# Designing a minibinder against a Parcubacteria histidine kinase

A tyrosine on a proline-rich loop is the landmark of this site. Beside it lies a helix that begins with acidic side chains and continues with hydrophobic ones. The target is a histidine kinase from the unclassified Parcubacteria group, possibly just one domain of it, and the binder is a helical protein of 63 residues. All structures and changes in binding described here come from a computational model, not from observation.

Target sequence: MGSFHANKEKILEGNKKKKILIVDDEESIREIFEIFLKREGFDVSLAENGEEGIKAMESQNFDLVITDIDMPGKTNGFGVIEAAYRSAPEIKVIGWSGNITGKRADWFKERRISFFEKPIYPLSKLKEKIDELFVRELV

Starting binder: QEEQEAEDEALYAKVDPDSEVGLKLYIIKVAWRYLKASTDEQERRDLLYLINGLRREVAELMQ

The two are predicted to dock like this:
Amino acid sequence: MGSFHANKEKILEGNKKKKILIVDDEESIREIFEIFLKREGFDVSLAENGEEGIKAMESQNFDLVITDIDMPGKTNGFGVIEAAYRSAPEIKVIGWSGNITGKRADWFKERRISFFEKPIYPLSKLKEKIDELFVRELV
Amino acid sequence: QEEQEAEDEALYAKVDPDSEVGLKLYIIKVAWRYLKASTDEQERRDLLYLINGLRREVAELMQ
């Protein structure tokens, strides 16, 4: 039982990170928010479309899914959100979009799903929401 | 824009990359790269909005 095994367990125990999946078809958004959230202490996975996002959730457990709502392709962000709740009912979800209407905002509010308008700035606003979601998990 | 990018790169080389200022400058660096490659007008506006906001935050932190 070398020091390698003990060090690995200590590192994992002391650095247990919440796992976040970012689903967005814009490469710039995926990379910029991956950089930010990794530096804020999260374990981040990326998906470039709704189908990849759903496949990722089938193969891994995530604590939070952040998804663009208005993605092109067979599965948009609403489909990603639905799949997330089917895979893990207690999963946290944040939606984001550049096309906010009052009815869309009401949709998220009625379901208690957090929602951001793009572009998301300051970046600290996203971090604050994520922390808020995870603090409520303790109850 | 090219002059601003060069200024941001020069400042990044002088700061601790693991600092709060360093993180913001690194994100700015990545955003400039995507801005230069982008042909989508909305994406370009969003990236510029992000870059300019982060540059103001860096300036405030360095006072």

The binder's second helix runs along the target helix, from Glu27 to Arg39, while its third helix covers the target loop around Pro119 and Tyr121. Every mutation is in the binder. Each trial is built on and compared with the reference, the best design so far, which is initially the starting binder.

## Trial 1: L23M/R33Q/L47F/L50I

In the binder, Leu23 rests against target Arg39, and Arg33 forms a salt bridge with target Glu31. Leu47 grazes target Ser28 and Ile32, while Leu50 packs against target Ile32 and Leu123. The variant is predicted to bind far worse, and the model cannot place it reliably. Glutamine cannot keep the salt bridge, but any of the four mutations could be responsible.

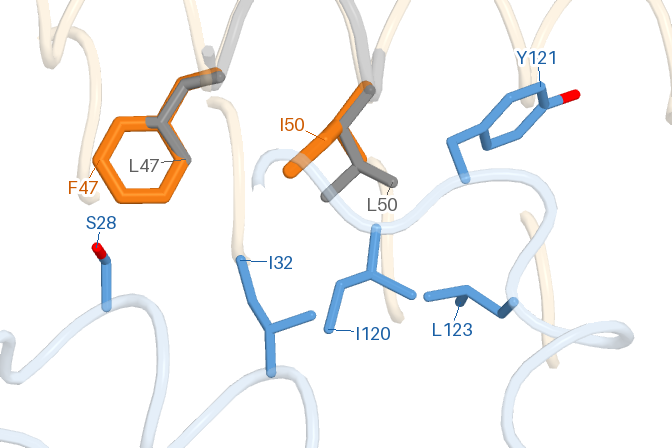
L50I and L47F, overlaid on the reference pose near target Ser28, Ile32 and Leu123, with old side chains gray, new ones orange and target residues blue. In every panel, a dashed line is a polar contact in that particular model; only those that persist from model to model count as bonds in the text.

## Trial 2: L23Y/Y49F

Binder Leu23 contacts target Arg39, and binder Tyr49 lies against target Pro119 and Tyr121. Predicted binding is far weaker, with no dependable pose. One mutation adds a bulky polar ring and the other removes a hydroxyl, and their effects cannot be separated here.

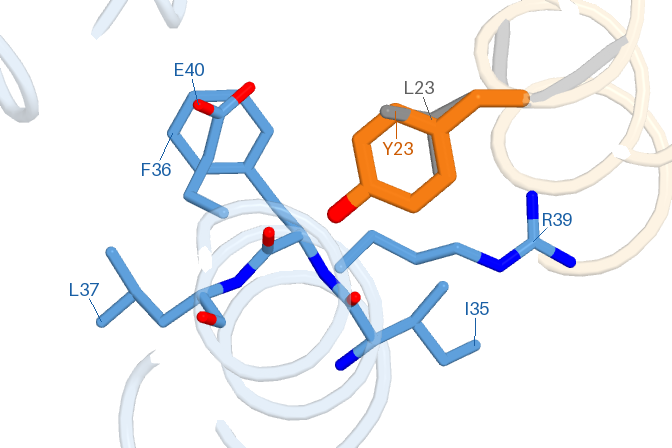
L23Y, overlaid on the reference pose near target Ile35, Phe36 and Arg39.

## Trial 3: A31F/D46W

Binder Ala31 only brushes target Ile32, and binder Asp46 sits against target Pro119. The pair underperforms badly in silico. No convincing complex emerges, perhaps because two large rings need more room than these positions offer.

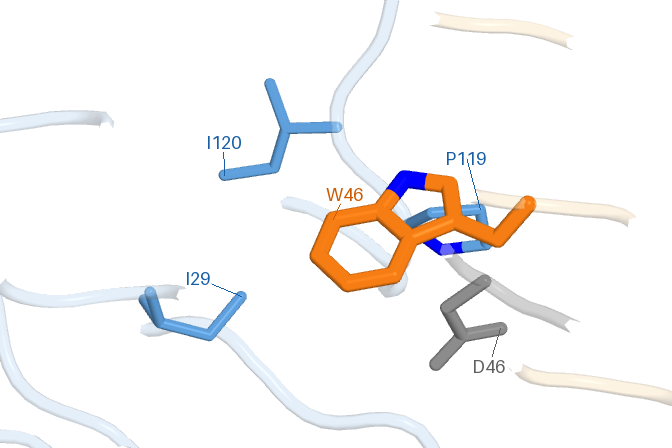
D46W beside target Ile29, Pro119 and Ile120.

## Trial 4: L23V/Y34F/L47Y/E57L

Binder Tyr34 hydrogen-bonds to target Glu27 and Glu31 and packs against both and Ser28. Binder Glu57 hydrogen-bonds to target Tyr121, while Leu23 meets target Arg39 and Leu47 skims target Ser28 and Ile32. These mutations are predicted to weaken binding greatly, leaving the pose uncertain. Neither Phe34 nor Leu57 can make side-chain hydrogen bonds, which may contribute.

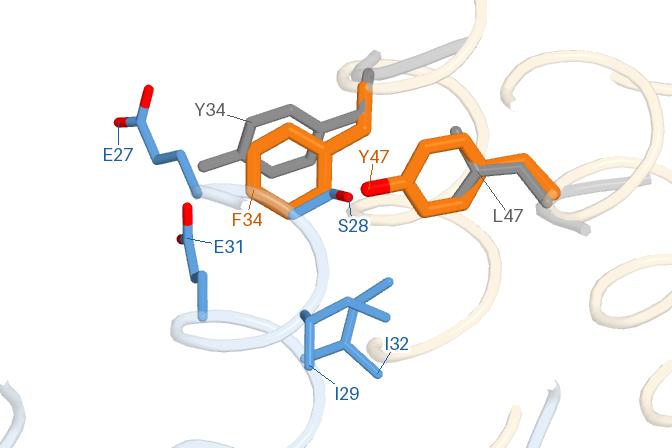
Y34F and L47Y, overlaid on the reference pose near target Glu27, Ser28, Glu31 and Ile32.

## Trial 5: I27G/R33L

Binder Ile27 packs against target Ile35 and Phe36, and binder Arg33 pairs with target Glu31. The variant is predicted to bind much more weakly and has no trustworthy placement. It plausibly suffers from losing both a hydrophobic side chain and a charge pair, and glycine may also loosen the helix.

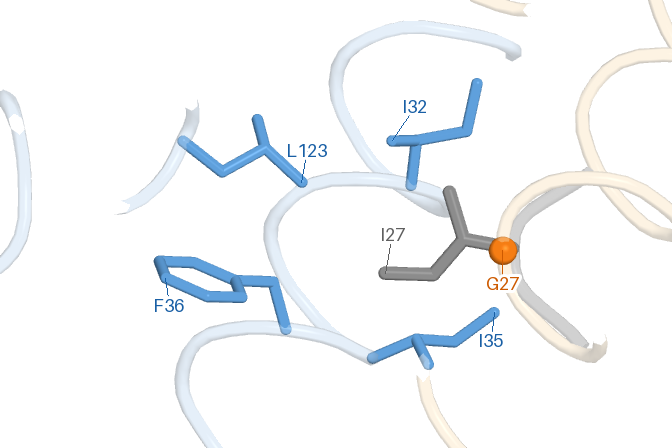
I27G, overlaid on the reference pose near target Ile32, Ile35 and Phe36.

## Trial 6: A31I/R33H/G53I/E57Y

Binder Gly53, through its backbone, and Glu57 both hydrogen-bond to target Tyr121. Binder Ala31 lightly touches target Ile32, and Arg33 bridges to target Glu31. Predicted binding is much weaker, and the docking is unresolved. Glycine may be what lets the target tyrosine approach the helix, though this trial does not isolate it.

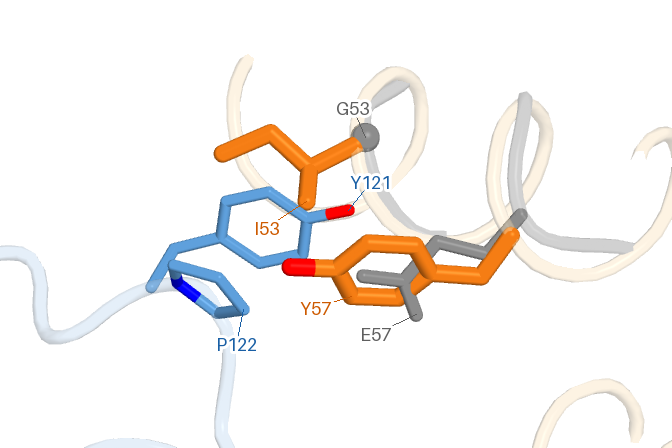
E57Y and G53I, overlaid on the reference pose near target Tyr121 and Pro122.

## Trial 7: P17V/Y34R/E43K/L54Y

Binder Pro17 grazes target Arg39, Tyr34 bonds to target Glu27 and Glu31, and Leu54 packs against target Tyr121. Binder Glu43 hydrogen-bonds to target Ser28 but sits near the like charge of target Glu26. This combination underperforms by a wide margin in silico. With no reliable pose, all that can be said is that adding positive charge by the acidic patch is not enough here.

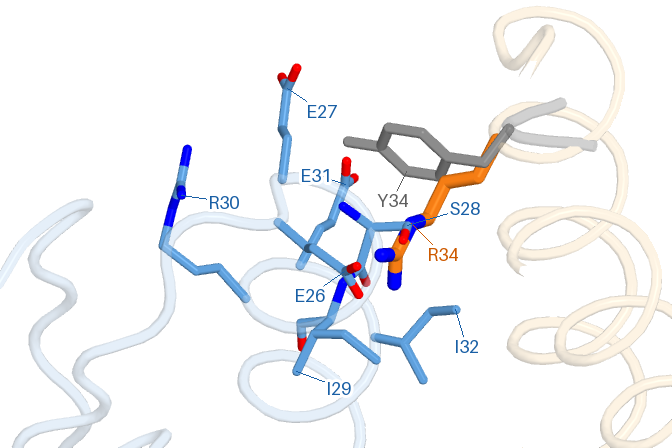
Y34R, overlaid on the reference pose near target Glu26, Glu27 and Glu31.

## Trial 8: Y34L/L47M

Binder Tyr34 donates hydrogen bonds to target Glu27 and Glu31, whereas Leu47 scarcely reaches target Ser28 and Ile32. The result is predicted to bind far worse, without a credible pose. Leucine offers the glutamates no polar partner, making it the likelier cause.

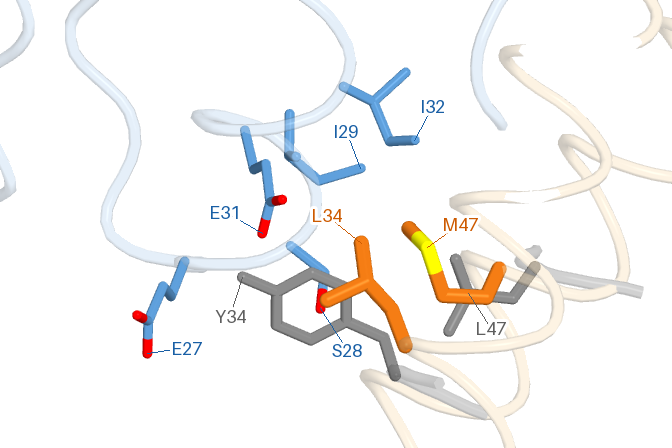
Y34L and L47M beside target Glu27, Ser28, Glu31 and Ile32.

## Trial 9: Y34L/E57M

Binder Tyr34 engages the target's Glu27 and Glu31, and binder Glu57 engages its Tyr121. The mutations are predicted to weaken binding sharply, and the placement is again unreliable. Y34L is shared with the previous trial, which adds to the suspicion against it, although Met57 also gives up a hydrogen bond.

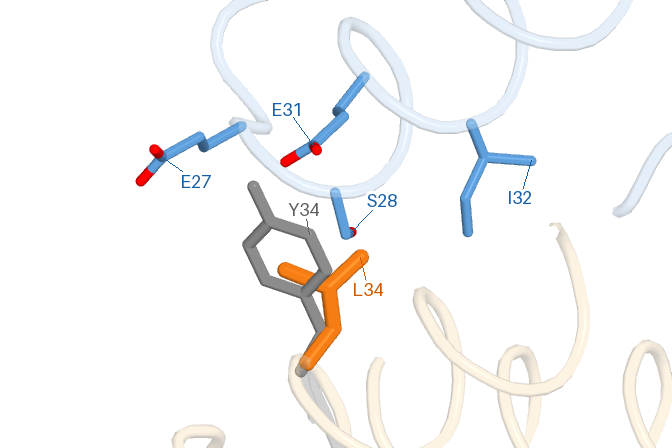
Y34L, overlaid on the reference pose near target Glu27, Ser28 and Glu31.

## Trial 10: G22Y/Y34N

Binder Gly22 has no consistent target contact, while Tyr34 spans target Glu27, Ser28 and Glu31. Predicted binding is far weaker, and no pose is well supported. Asparagine can donate hydrogen bonds but may lack the reach and flat surface of a ring. The new Tyr22 could also be at fault.

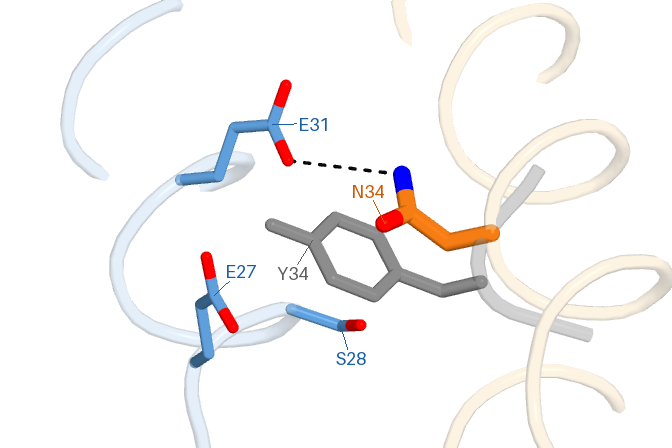
Y34N beside target Glu27, Ser28 and Glu31.

## Trial 11: R33K/L50F

Binder Arg33 pairs with target Glu31, and binder Leu50 packs against target Ile32 and Leu123. The variant is predicted to bind far more tightly and becomes the reference. Lys33 keeps the salt bridge, and Phe50 adds target Tyr121 to the leucine's contacts, while binder Val30 loses touch with target Ile35. Fuller hydrophobic packing or a better-placed charge could explain the gain.

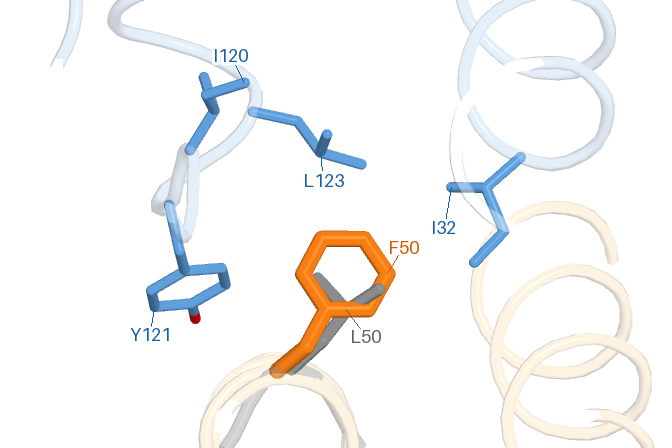
L50F among target Ile32, Tyr121 and Leu123.

## Trial 12: K33R/Y34S/L47S/F50Y

Binder Lys33 bridges to target Glu31, and Tyr34 bonds to target Glu27 and Glu31. Binder Leu47 brushes target Ser28 and Ile32, and Phe50 contacts target Ile32, Tyr121 and Leu123. The variant strongly underperforms the reference in silico.

Tyr50 gains packing with target Phe33 and Ile120 and a hydrogen bond to the Ile120 backbone. However, Arg33 makes no steady contact, Ser34 touches only target Ser28, and binder Asp46 leaves target Pro119. Losing the polar links to the glutamates probably outweighs the added contacts.

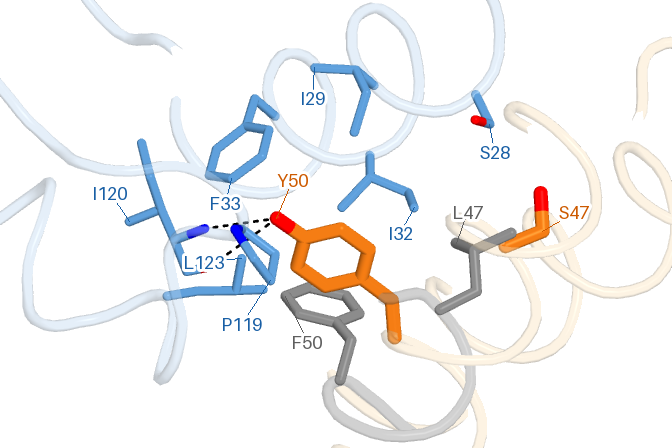
F50Y and L47S near target Ser28, Ile32, Phe33 and Ile120.

## Trial 13: Y34H/Q42K/E43R/F50L

Binder Tyr34 bonds to target Glu27 and Glu31, Gln42 has no steady partner, and Glu43 bonds to target Ser28 close to target Glu26. Binder Phe50 lies against target Ile32, Tyr121 and Leu123. This set outperforms the reference in silico and is carried forward.

His34 keeps the hydrogen bond to target Glu31 and packs against Glu27 and Ser28. Lys42 grazes target Gly98, and Arg43 only brushes target Glu26 and Ser28. Binder Pro17 gains a backbone hydrogen bond to target Arg39, and Val30 regains target Ile35. Relief of the repulsion at position 43 is a plausible contributor. With leucine restored at 50, phenylalanine is evidently not essential there.

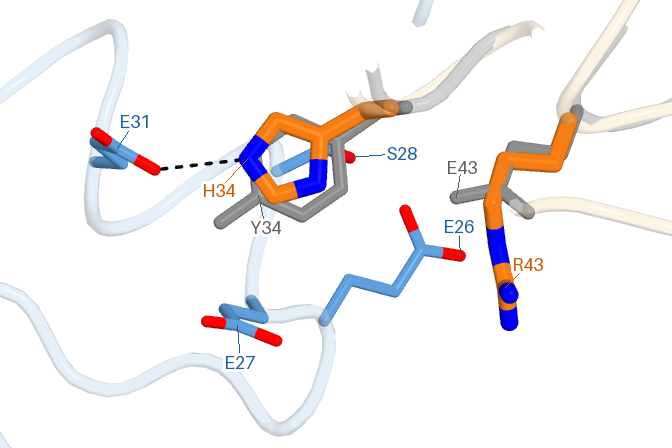
Y34H and E43R beside target Glu26, Glu27, Ser28 and Glu31.

## Trial 14: K29R/R43S/D46I/Y49F

Binder Lys29 has no lasting target contact, and Arg43 skims target Glu26 and Ser28. Binder Asp46 and Tyr49 both touch target Pro119, and Tyr49 also meets target Tyr121. Predicted binding is about the same, so the reference stays.

Ile46 and Phe49 preserve the loop contacts, though binder Leu50 shifts from target Ile32 and Leu123 to Pro119, and Leu54 leaves target Tyr121. Neither the charge of Arg43 nor the hydroxyl of Tyr49 seems necessary in this setting.

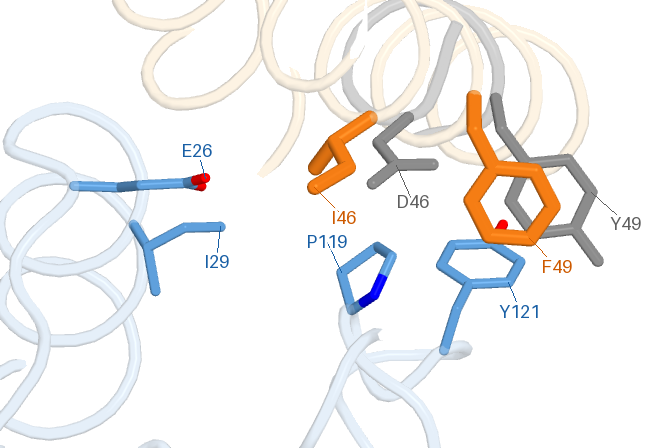
Y49F and D46I near target Pro119 and Tyr121.

## Trial 15: H34L/D46F

Binder His34 hydrogen-bonds to target Glu31, and binder Asp46 rests on target Pro119. The pair is predicted to bind much worse. Leu34 packs against target Ser28, Glu31 and Ile32, and Phe46 reaches target Ser28 and Ile29 as well as Pro119. Yet the hydrogen bond is gone, as is the salt bridge from binder Lys33. Covering target Glu31 while removing its polar partners is the likely cost.

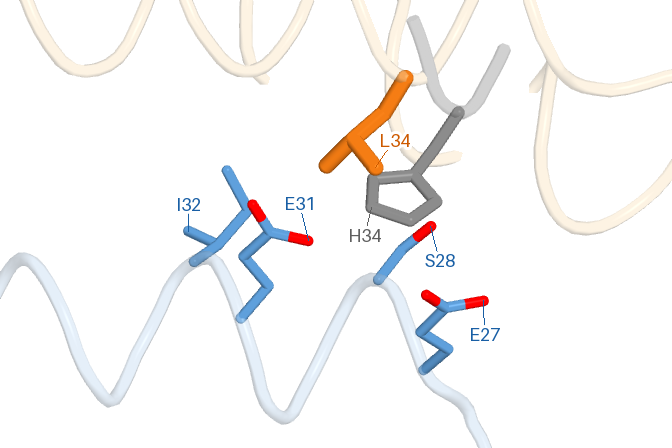
H34L beside target Glu27, Ser28, Glu31 and Ile32.

## Trial 16: L23F/R43S

Binder Leu23 leans on target Arg39, and binder Arg43 lightly touches target Glu26 and Ser28. The variant performs about equally in silico and is not retained. Phe23 extends its packing to target Ile35 and Phe36, and Ser43 hydrogen-bonds to target Glu26. Binder Pro17 loses its bond to target Arg39, so gains and losses may cancel.

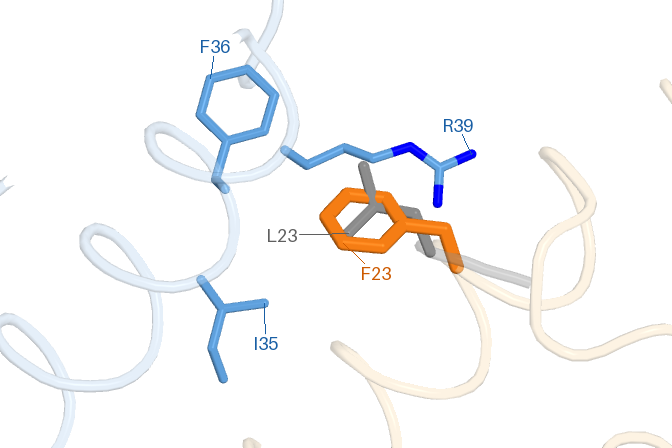
L23F beside target Ile35, Phe36 and Arg39.

## Trial 17: Y26R/D46I

Binder Tyr26 packs against target Ile35, and binder Asp46 against target Pro119. The variant is predicted to bind more weakly. Both new side chains keep those partners, but the bond from binder Pro17 to target Arg39 disappears. Since D46I was part of the neutral trial 14, suspicion falls on Arg26, whose flexible, charged side chain may cover an isoleucine less well than a ring does.

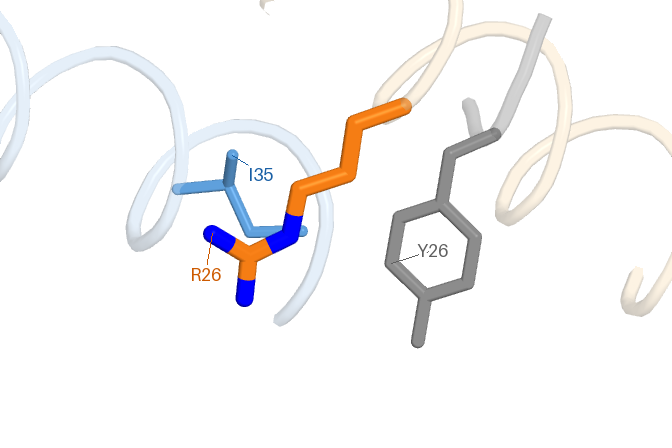
Y26R beside target Ile35.

## Trial 18: P17A/V30L/K42T/L50V

Binder Pro17 bonds through its backbone to target Arg39, and Lys42 grazes target Gly98. Binder Val30 packs against target Glu31 and Ile35, and Leu50 against target Ile32 and Leu123. Together the mutations are predicted to weaken binding.

Ala17 and Thr42 make no steady contacts, Leu30 loses target Ile35, and Val50 merely brushes target Pro119 and Tyr121. Although binder Ile27 picks up target Leu123, thinner hydrophobic packing overall is a reasonable explanation.

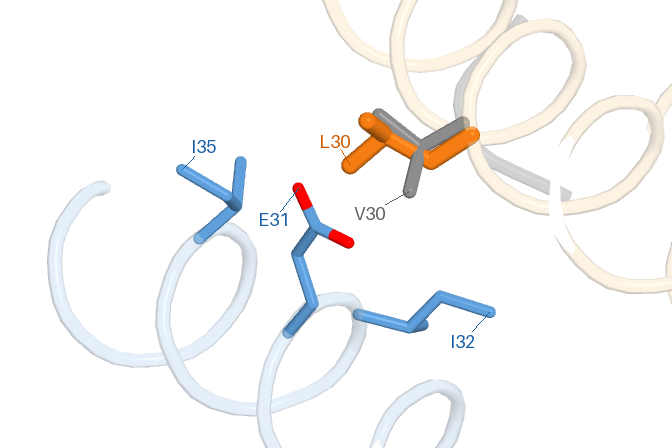
V30L near target Glu31, Ile32 and Ile35.

## Trial 19: H34Y/D46N

Binder His34 bonds to target Glu31 and packs against Glu27 and Ser28, while binder Asp46 touches target Pro119. Predicted binding is essentially unchanged, and the reference stands. Tyr34 restores hydrogen bonds to both target glutamates, and Asn46 keeps the proline contact. Either ring appears to serve at 34, suggesting that the gain in trial 13 came from its other mutations.

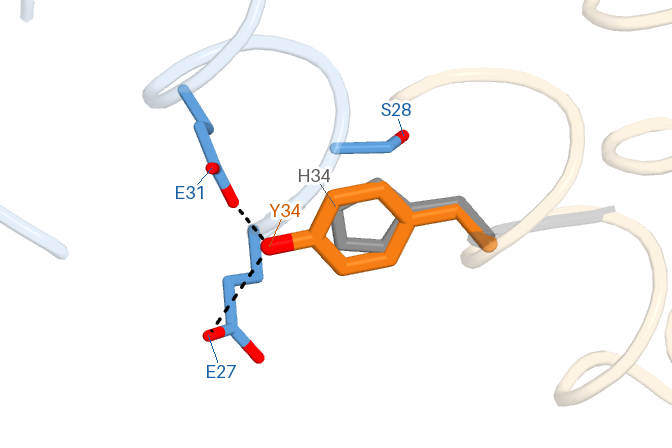
H34Y beside target Glu27, Ser28 and Glu31.

## The design with R33K/Y34H/Q42K/E43R

The best design comes from trial 13 and differs from the start by these four mutations. It is predicted to bind far better than the starting binder, and its interface is modelled with confidence.

Final binder: QEEQEAEDEALYAKVDPDSEVGLKLYIIKVAWKHLKASTDEKRRRDLLYLINGLRREVAELMQ

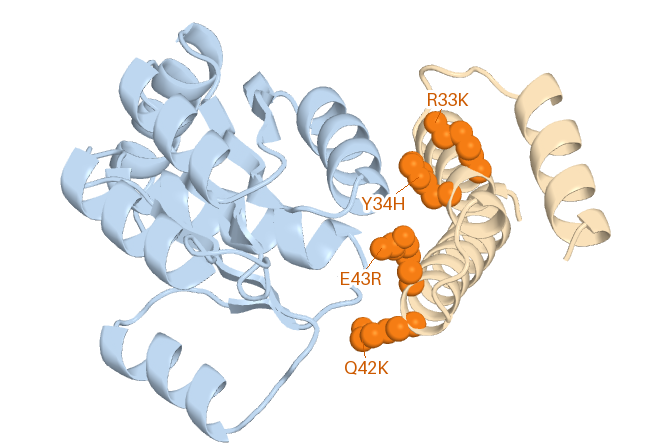
The final complex, with the target pale blue, the binder pale orange and side chains that differ from the start as orange spheres.

## What this target wants

At the acidic patch, the predictions favor polar partners for target Glu31: lysine at binder position 33 and a hydrogen-bonding ring, histidine or tyrosine, at 34. Every variant with another residue at 34 fares far worse, although none changes that position alone. Near target Glu26, arginine and serine both appear acceptable at binder position 43, and an acid seems best avoided.

Along the target's Ile32, Ile35, Phe36 and Leu123, the predictions favor hydrophobic binder side chains: leucine or phenylalanine at 23 and 50, with Tyr26, Ile27 and Val30 retained. Shrinking 27 or 50, or putting a charge at 26, accompanies weaker predicted binding. In the final model, the backbone of binder Pro17 and Asp18 also holds target Arg39.

Around target Tyr121 and Pro119, the favored designs keep an aromatic ring at binder position 49, along with Gly53, Leu54 and Glu57, though the evidence for each is indirect. Binder position 46 tolerates aspartate, asparagine or isoleucine, while large rings there appear only in poor variants. Above all, the predictions argue against gaining packing at the expense of the polar contacts to target Glu31.